# Variants of a minibinder against ribosomal silencing factor RsfS

The target was the bacterial ribosomal silencing factor RsfS.

Target sequence: MGQDSKATAIAIAEAAADKKAYDITLLDLRGKSNVTDYFVLCNGNSTPQVQAICMNIEEKLKDYGRHTLRVEGYRDGRWVLMDYGDVVVHIFRPETRDHYALERLWGDAPRAVEPNFGEFMQ

Starting binder sequence: NFEKRVRFLTEFLRRMAKFSLRVLRRKIREYRDGGGERRREILREMRAVIEELIGLIEEFIEILEEQ

Backbone model:
Amino acid sequence: MGQDSKATAIAIAEAAADKKAYDITLLDLRGKSNVTDYFVLCNGNSTPQVQAICMNIEEKLKDYGRHTLRVEGYRDGRWVLMDYGDVVVHIFRPETRDHYALERLWGDAPRAVEPNFGEFMQ
Amino acid sequence: NFEKRVRFLTEFLRRMAKFSLRVLRRKIREYRDGGGERRREILREMRAVIEELIGLIEEFIEILEEQ
Repeated sequence: MGQDSKATAIAIAEAAADKKAYDITLLDLRGKSNVTDYFVLCNGNSTPQVQAICMNIEEKLKDYGRHTLRVEGYRDGRWVLMDYGDVVVHIFRPETRDHYALERLWGDAPRAVEPNFGEFMQ
Repeated sequence: NFEKRVRFLTEFLRRMAKFSLRVLRRKIREYRDGGGERRREILREMRAVIEELIGLIEEFIEILEEQ
């Protein structure tokens, strides 16, 4: 039970990688945020790819008995947010993702899992 | 550029505010159902959520001041 949110974040990252998401980053927000435990950030190169990433995440997590509370931005496909409560997923088109702003807001958050996704990070 | 950064930050804050409101609504329900020490703990937890959101807004303002 103590790793359910981390296991969820890892499963999300793996499902994103299945659809060729890149710049996949897991931010550990435990102890830094009072509203969620992890962010999973990633990119797709086109609106159809962003939508496919979102759909694959939903399908894979449903197999684990996890369902989104809310999905925002799916139709537009430039920045999709998937809220699992204890994990929040951000799927960006690269031109939408502001790395400077994210570093300013969350740069002090530990990266939770980097070696397994290093080829697709940044 | 400035306009793109403002759009990103504004949307980020909007989405974080929605998360914060969801958490606060749940804690308000727990506050009504609890008593004594649990109520005091819930108020501290609610304050922490609000302070986190304020901190994000302050960082947003600070980033704009640097532009």

All structures and binding outcomes here were computed predictions, not measurements.

Variant 1. The starting binder was the first template, the best design so far on which edits were made. A48E replaced a helix 2 alanine that lay against the target's Asn34 and hydrogen-bonded to it through the binder's backbone. The edit was predicted to leave binding about unchanged, and the template stayed. Glu48 made the same contacts, so its carboxylate apparently added nothing useful.

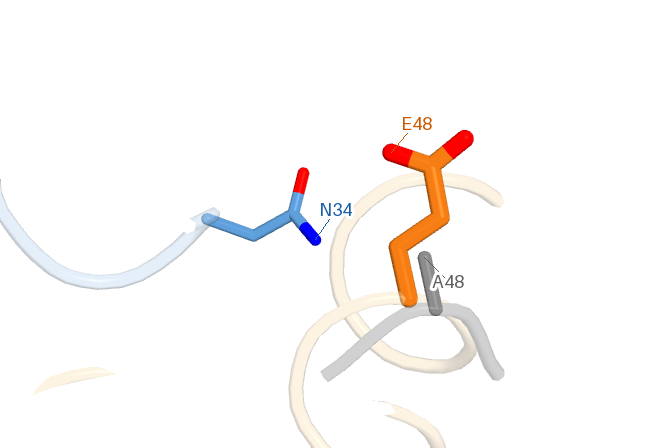
A48E beside the target's Asn34, with the old side chain in gray, the new one in orange and the target in blue. Only one of the repeated predictions is pictured each time, with dashes for its possible hydrogen bonds; the text counts only contacts that most of the models share.

Variant 2. R15F replaced a helix 1 arginine that formed a salt bridge with the target's Glu72, hydrogen-bonded to its Trp79 backbone and rested on Trp79 and Leu81. Predicted binding held steady versus the template, which was retained. Phe15 met the target's Leu81, Val88 and His90. New nonpolar packing may have roughly repaid the lost polar bonds.

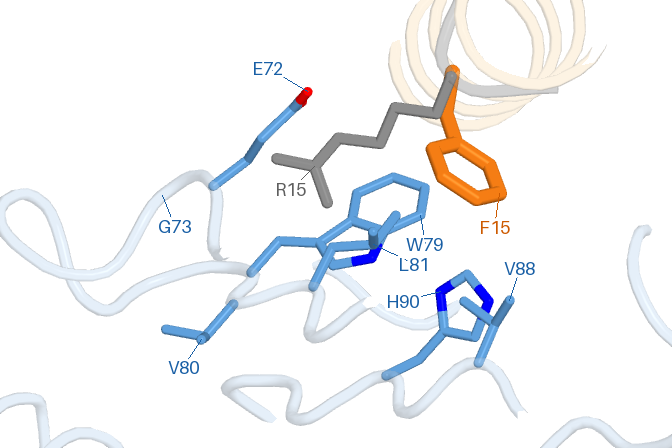
R15F among the target's Glu72, Trp79, Leu81, Val88 and His90.

Variant 3. R15Y replaced the same arginine, beside the target's Glu72, Trp79 and Leu81. The edit was predicted to favor complex formation, and this variant became the template. Tyr15 lay against those same residues without the salt bridge, while the binder's Phe12 and Met16 reached the target's His90 and Trp106, respectively. A ring with a polar tip plausibly suited a site that was partly hydrophobic and partly acidic.

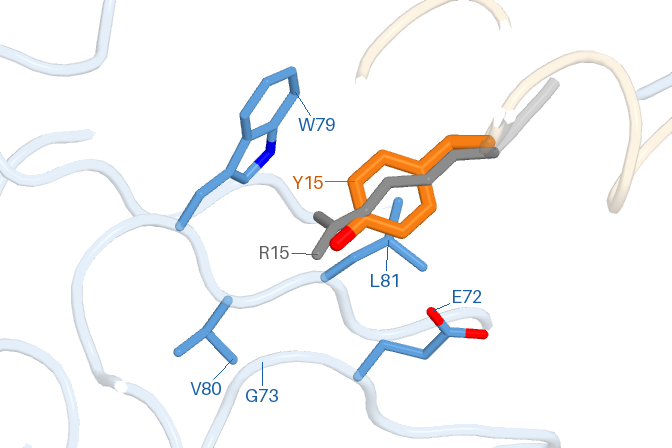
R15Y with the target's Glu72, Trp79 and Leu81.

Variant 4. E11Q/L56K changed a helix 1 glutamate lying on the target's Trp79 and a helix 2 leucine lying on its Trp106. The modelled interaction was strengthened, and both edits were carried forward. Each new residue kept its tryptophan contact, and Lys56 added a hydrogen bond to the target's Leu105 backbone, although the binder's Glu59 lost its salt bridge to the target's Arg104. Either the new bond or the removal of charge at position 11 could have helped; neither edit was tried alone.

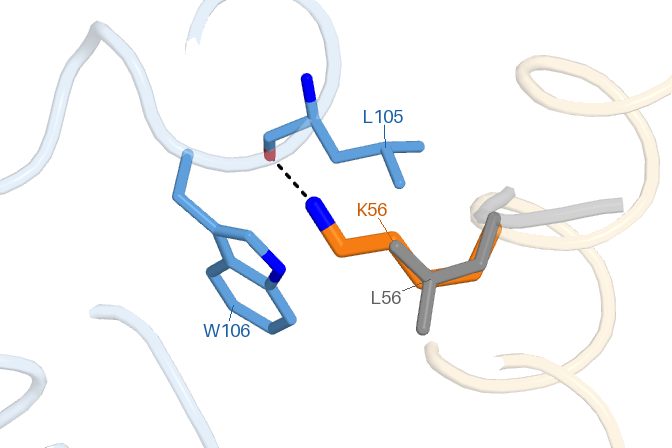
L56K beside the target's Leu105 and Trp106.

Variant 5. F12V replaced the helix 1 phenylalanine that sat among the target's Phe39, Trp79, His90 and Trp106. The edit was predicted to weaken binding greatly and was dropped. The binder could no longer be placed reliably on the target, leaving no new contacts to interpret. Valine was probably too short to fill this aromatic hollow.

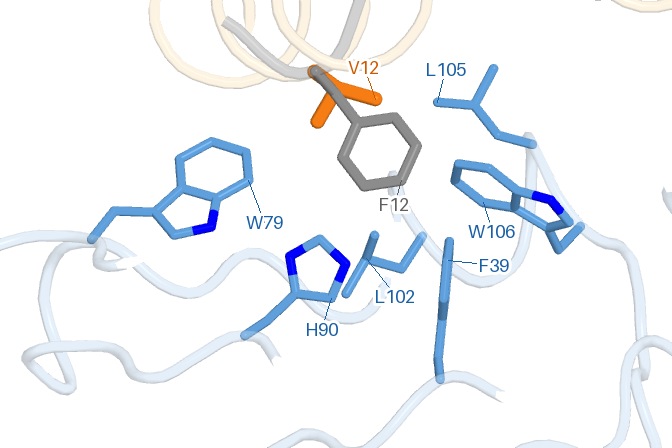
F12V among the target's Phe39, Trp79, His90 and Trp106.

Variant 6. K18H/V49L changed a helix 1 lysine that paired with the target's Glu72 and lay against its like-charged Arg70, along with a helix 2 valine that grazed the target's Asn34 and Val35. Predicted binding deteriorated sharply versus the template, and neither edit was kept. His18 touched Arg70 and hydrogen-bonded to the target's Asp83, while Leu49 settled on Asn34. The Glu72 salt bridge disappeared, as did one between the binder's Arg5 and the target's Asp98. Lost charge pairing or added bulk may have shifted the binder, but the two causes could not be separated.

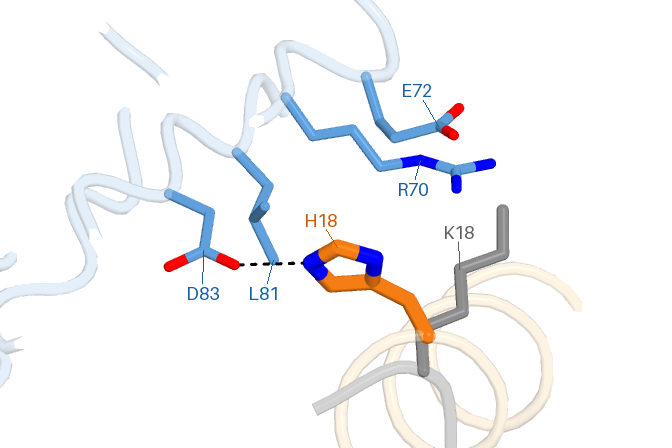
K18H with the target's Arg70, Glu72, Leu81 and Asp83.

Variant 7. F12Y added a hydroxyl to the ring surrounded by the target's Phe39, Trp79, His90 and Trp106. The edit was predicted to disfavor complex formation and was set aside. Tyr12 hydrogen-bonded to the target's Trp106 and touched its Trp79 and Leu105, but left Phe39 and His90. Accommodating a polar group in this largely nonpolar site probably cost more than the bond returned.

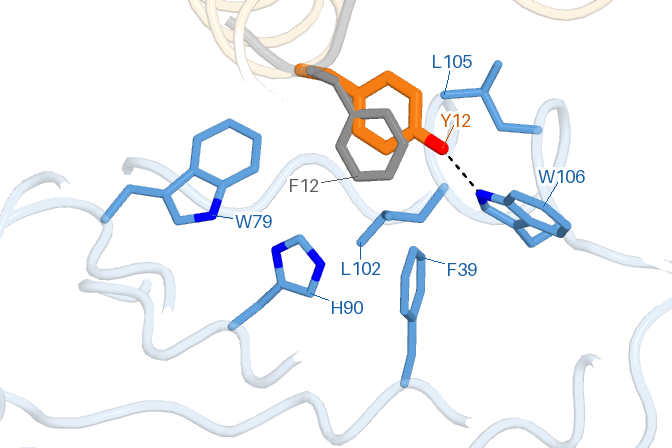
F12Y with the target's Phe39, Trp79, His90, Leu105 and Trp106.

Variant 8. Y15F/F19L changed two helix 1 rings: Tyr15, on the target's Glu72, Trp79 and Leu81, and Phe19, on its Val35, Phe39, Leu81, Asp83 and Val88. The computed interaction was preserved, and the template stayed. Phe15 kept the tyrosine's neighbors, while Leu19 retained Val35, Asp83 and Val88. From this pair alone, the edits could have been individually neutral or could have offset each other.

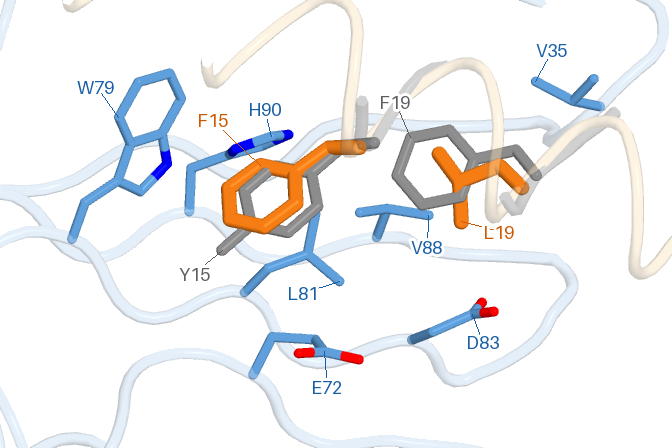
Y15F/F19L with the target's Val35, Glu72, Trp79, Leu81, Asp83 and Val88.

Variant 9. Y15R put the starting arginine back in place of the tyrosine lying on the target's Glu72, Trp79 and Leu81. The edit was predicted to weaken binding, so tyrosine remained. Arg15 recovered its salt bridge to Glu72 and its hydrogen bond to the Trp79 backbone. Those bonds may not have covered the cost of immobilizing a flexible, charged side chain and stripping away its water.

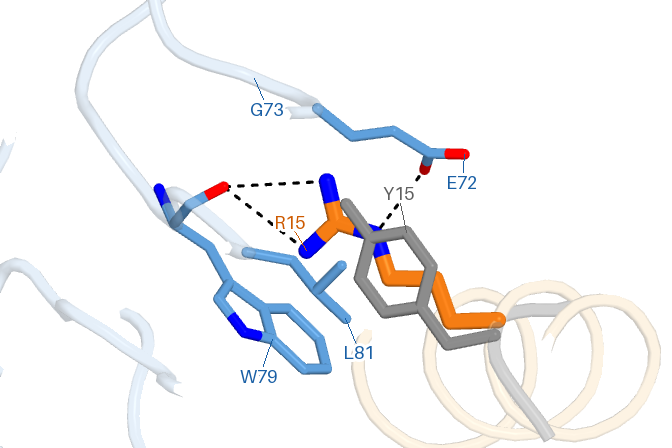
Y15R beside the target's Glu72, Trp79 and Leu81.

Variant 10. M16L replaced a helix 1 methionine resting on the target's Trp106. Predicted binding stayed level with the template, and methionine was retained. Leu16 touched the same tryptophan, which suggested that either medium-sized hydrophobic side chain could supply this contact.

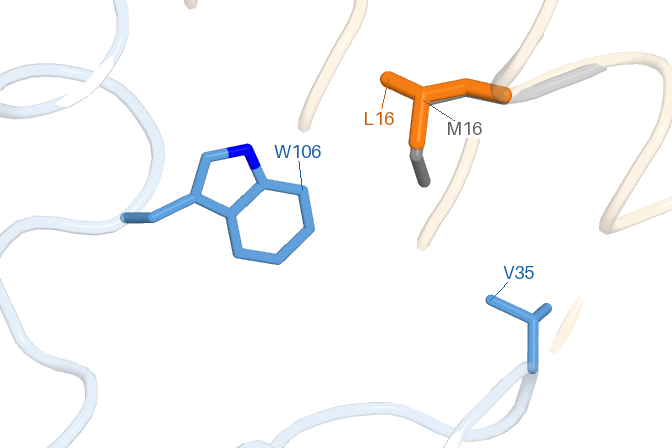
M16L with the target's Val35 and Trp106.

Variant 11. E62K reversed the charge of a helix 2 glutamate that formed a salt bridge with the target's Arg104. In the prediction, complex formation was essentially unaffected, and the edit was not adopted. Lys62 only brushed Arg104. The bridge probably contributed little, as is common for charge pairs that compete with water.

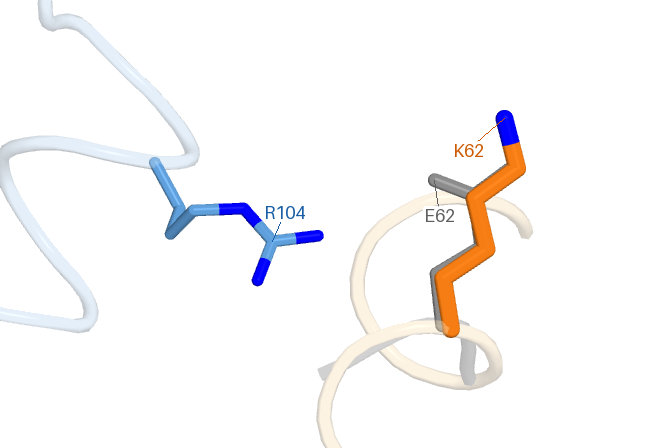
E62K beside the target's Arg104.

Variant 12. F19L, now alone, replaced the ring spanning the target's Val35, Phe39, Leu81, Asp83 and Val88. The modelled interaction was strengthened, and this variant became the template. Leu19 kept Val35, Asp83 and Val88, and the binder's Tyr15 gained a hydrogen bond to the target's Trp79 backbone. The smaller residue may have let helix 1 settle so that this bond could form. That would also fit the lack of gain in variant 8, where Phe15 had no hydroxyl to offer.

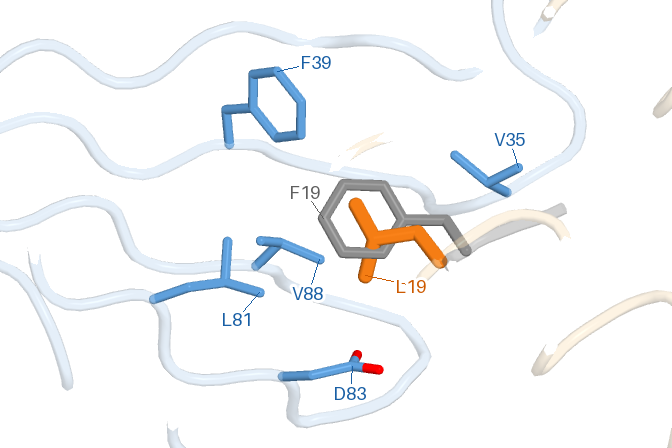
F19L among the target's Val35, Phe39, Leu81, Asp83 and Val88.

Variant 13. L9D/R22T changed two helix 1 residues. Leu9 lightly touched the target's Ala101 and Leu105, while Arg22 formed a salt bridge with the target's Asp83 and hydrogen-bonded to its backbone at Val35 and Gly85. The pair was predicted to weaken binding severely and was discarded. No reliable bound arrangement emerged. A charge beside nonpolar residues, the loss of the arginine's bonds, or both could have been responsible.

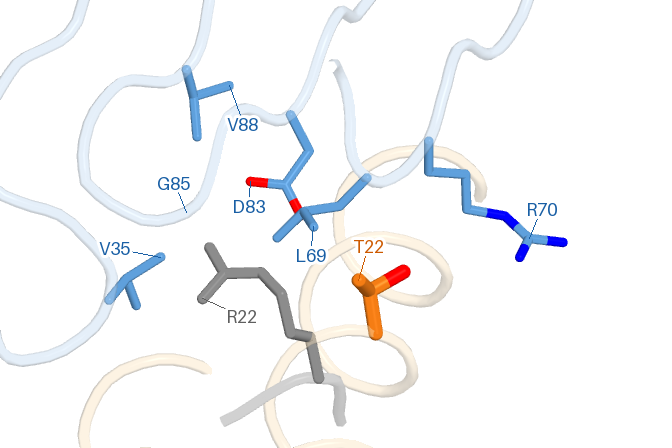
R22T with the target's Val35, Asp83 and Gly85.

Variant 14. V23I lengthened a helix 1 valine that lay against the target's Val35. Predicted binding deteriorated versus the template, so valine stayed. Ile23 still touched Val35, but the binder's neighboring Arg22 exchanged its packing against the target's Gly85 for contact with Leu69. The extra bulk may have nudged that arginine into a less favorable position.

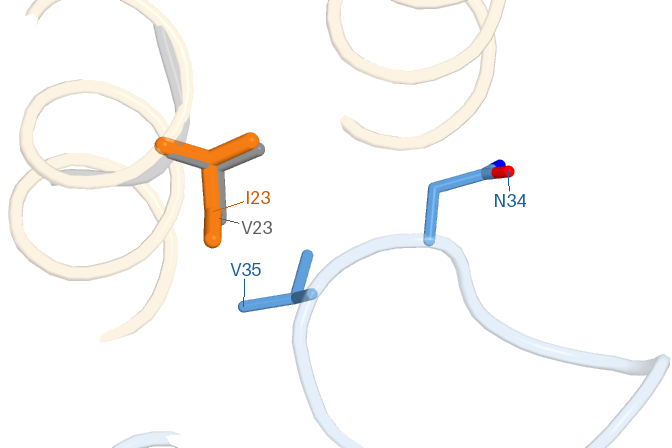
V23I beside the target's Asn34 and Val35.

Variant 15. Y15M replaced the tyrosine that rested on the target's Glu72, Trp79 and Leu81 and now also bonded to the Trp79 backbone. The edit was predicted to disfavor complex formation strongly and was dropped. Met15 touched only the target's Leu81 and His90. Leaving Glu72 and Trp79 altogether probably accounted for much of the loss.

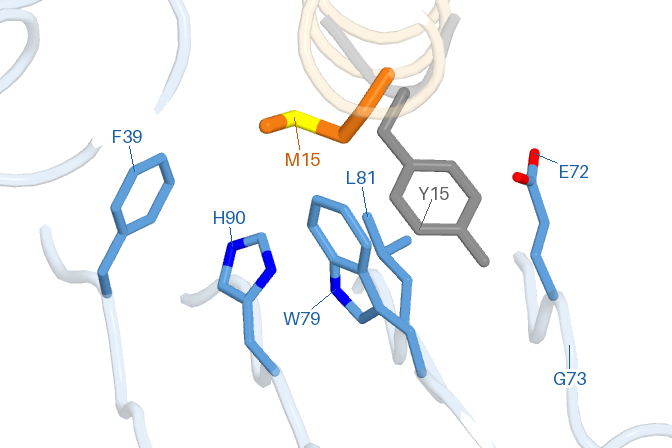
Y15M with the target's Glu72, Trp79, Leu81 and His90.

Variant 16. F60S replaced a helix 2 phenylalanine that had no consistent contact with the target. The computed interaction was strengthened, and the edit joined the template. Ser60 grazed the target's Leu105, which the binder's Ile63 now also reached. Meanwhile, the binder's Phe12 left the target's Trp79, and its Glu62 lost the salt bridge to the target's Arg104. Helix 2 may have shifted, but these contacts did not clearly explain the gain.

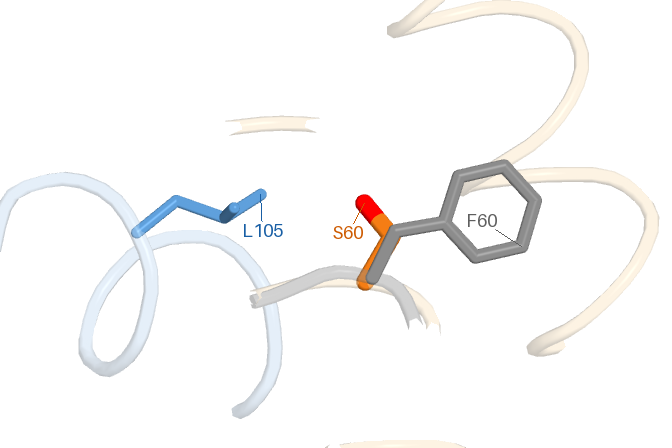
F60S near the target's Leu105.

Variant 17. Y15L/M16F changed the tyrosine on the target's Glu72, Trp79 and Leu81 together with the methionine on its Trp106. The pair was predicted to leave binding about unchanged and was not carried forward. Leu15 lost the backbone hydrogen bond but, unlike Met15, kept the tyrosine's packing partners. Phe16 touched the target's Val35 as well as Trp106. That added packing may have compensated for the missing bond, though neither edit was isolated.

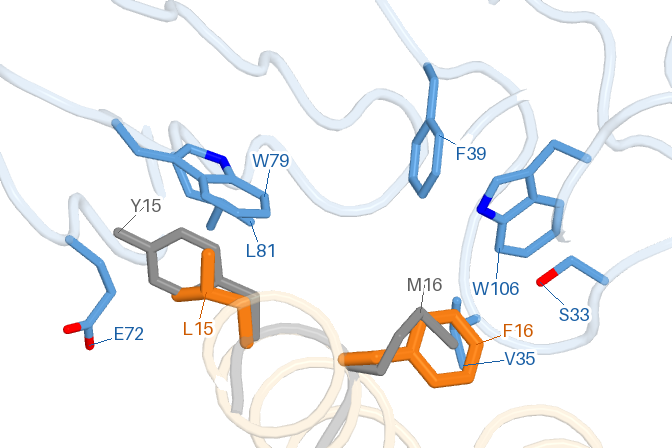
Y15L/M16F with the target's Val35, Glu72, Trp79, Leu81 and Trp106.

Variant 18. N1D/Q11I changed the binder's first residue, which had no lasting target contact, and the glutamine lying on the target's Trp79. Predicted binding held steady, and the template was retained. Asp1 likewise found no regular partner, and Ile11 lay on Trp79. Position 11 seemed to accept either uncharged side chain, at least in this pairing.

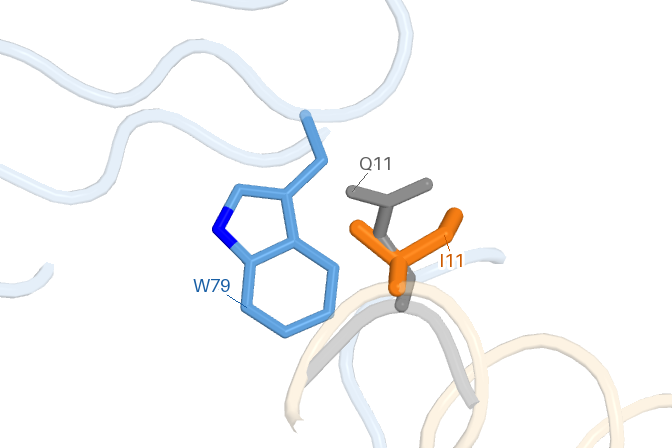
Q11I beside the target's Trp79.

Variant 19. F12I replaced the phenylalanine that, in this template, rested on the target's Leu105 and Trp106. The edit was predicted to leave complex formation largely unaffected, and phenylalanine stayed. Ile12 met the target's Trp79 and Trp106. Isoleucine may have supplied nonpolar bulk that valine lacked, although the template had also changed since variant 5.

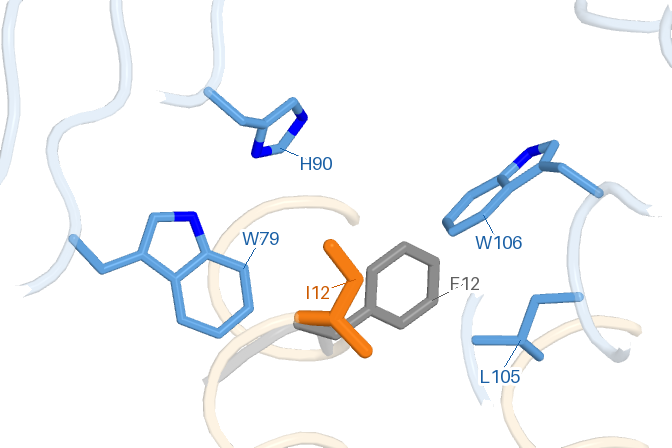
F12I with the target's Trp79, His90, Leu105 and Trp106.

The best design overall was variant 16, which carried E11Q/R15Y/F19L/L56K/F60S. It was predicted to bind far better than the starting binder, and its interface was modelled with confidence.

Final binder sequence: NFEKRVRFLTQFLRYMAKLSLRVLRRKIREYRDGGGERRREILREMRAVIEELIGKIEESIEILEEQ

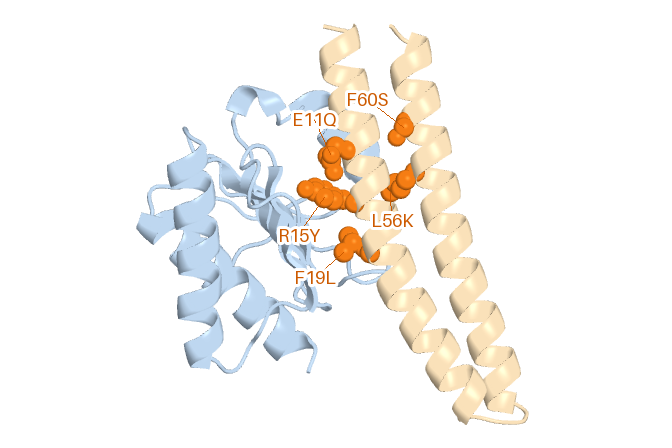
The whole final complex, with the target in pale blue, the binder in pale orange and the side chains that differ from the start as orange spheres.

Taken together, the predictions favored a binder that laid nonpolar and aromatic side chains from helix 1 across RsfS, with polar bonds around them. Binder position 12 called for a sizable nonpolar residue near the target's Trp106, either phenylalanine or isoleucine. Position 15 did best with tyrosine against the target's Glu72, Trp79 and Leu81, and alongside that tyrosine, position 19 preferred leucine to phenylalanine. Position 16 accepted methionine or leucine. The binder's Phe8, among the target's Trp79, Phe92 and Leu102, and its Arg22, paired with the target's Asp83, also appeared to carry the interface, although Phe8 was never varied and Arg22 never alone.

On helix 2, the favored design had Glu52 bonded to the target's Ser33 and Asn34, Lys56 bonded to the target's Leu105 backbone, a small serine at position 60, and Ile63 and Glu66 against the target's Arg104. Changing the charge at binder position 48 or 62 made little predicted difference. The predictions argued against valine or tyrosine at position 12, methionine or arginine in place of Tyr15, isoleucine at position 23, and the pairs K18H/V49L and L9D/R22T.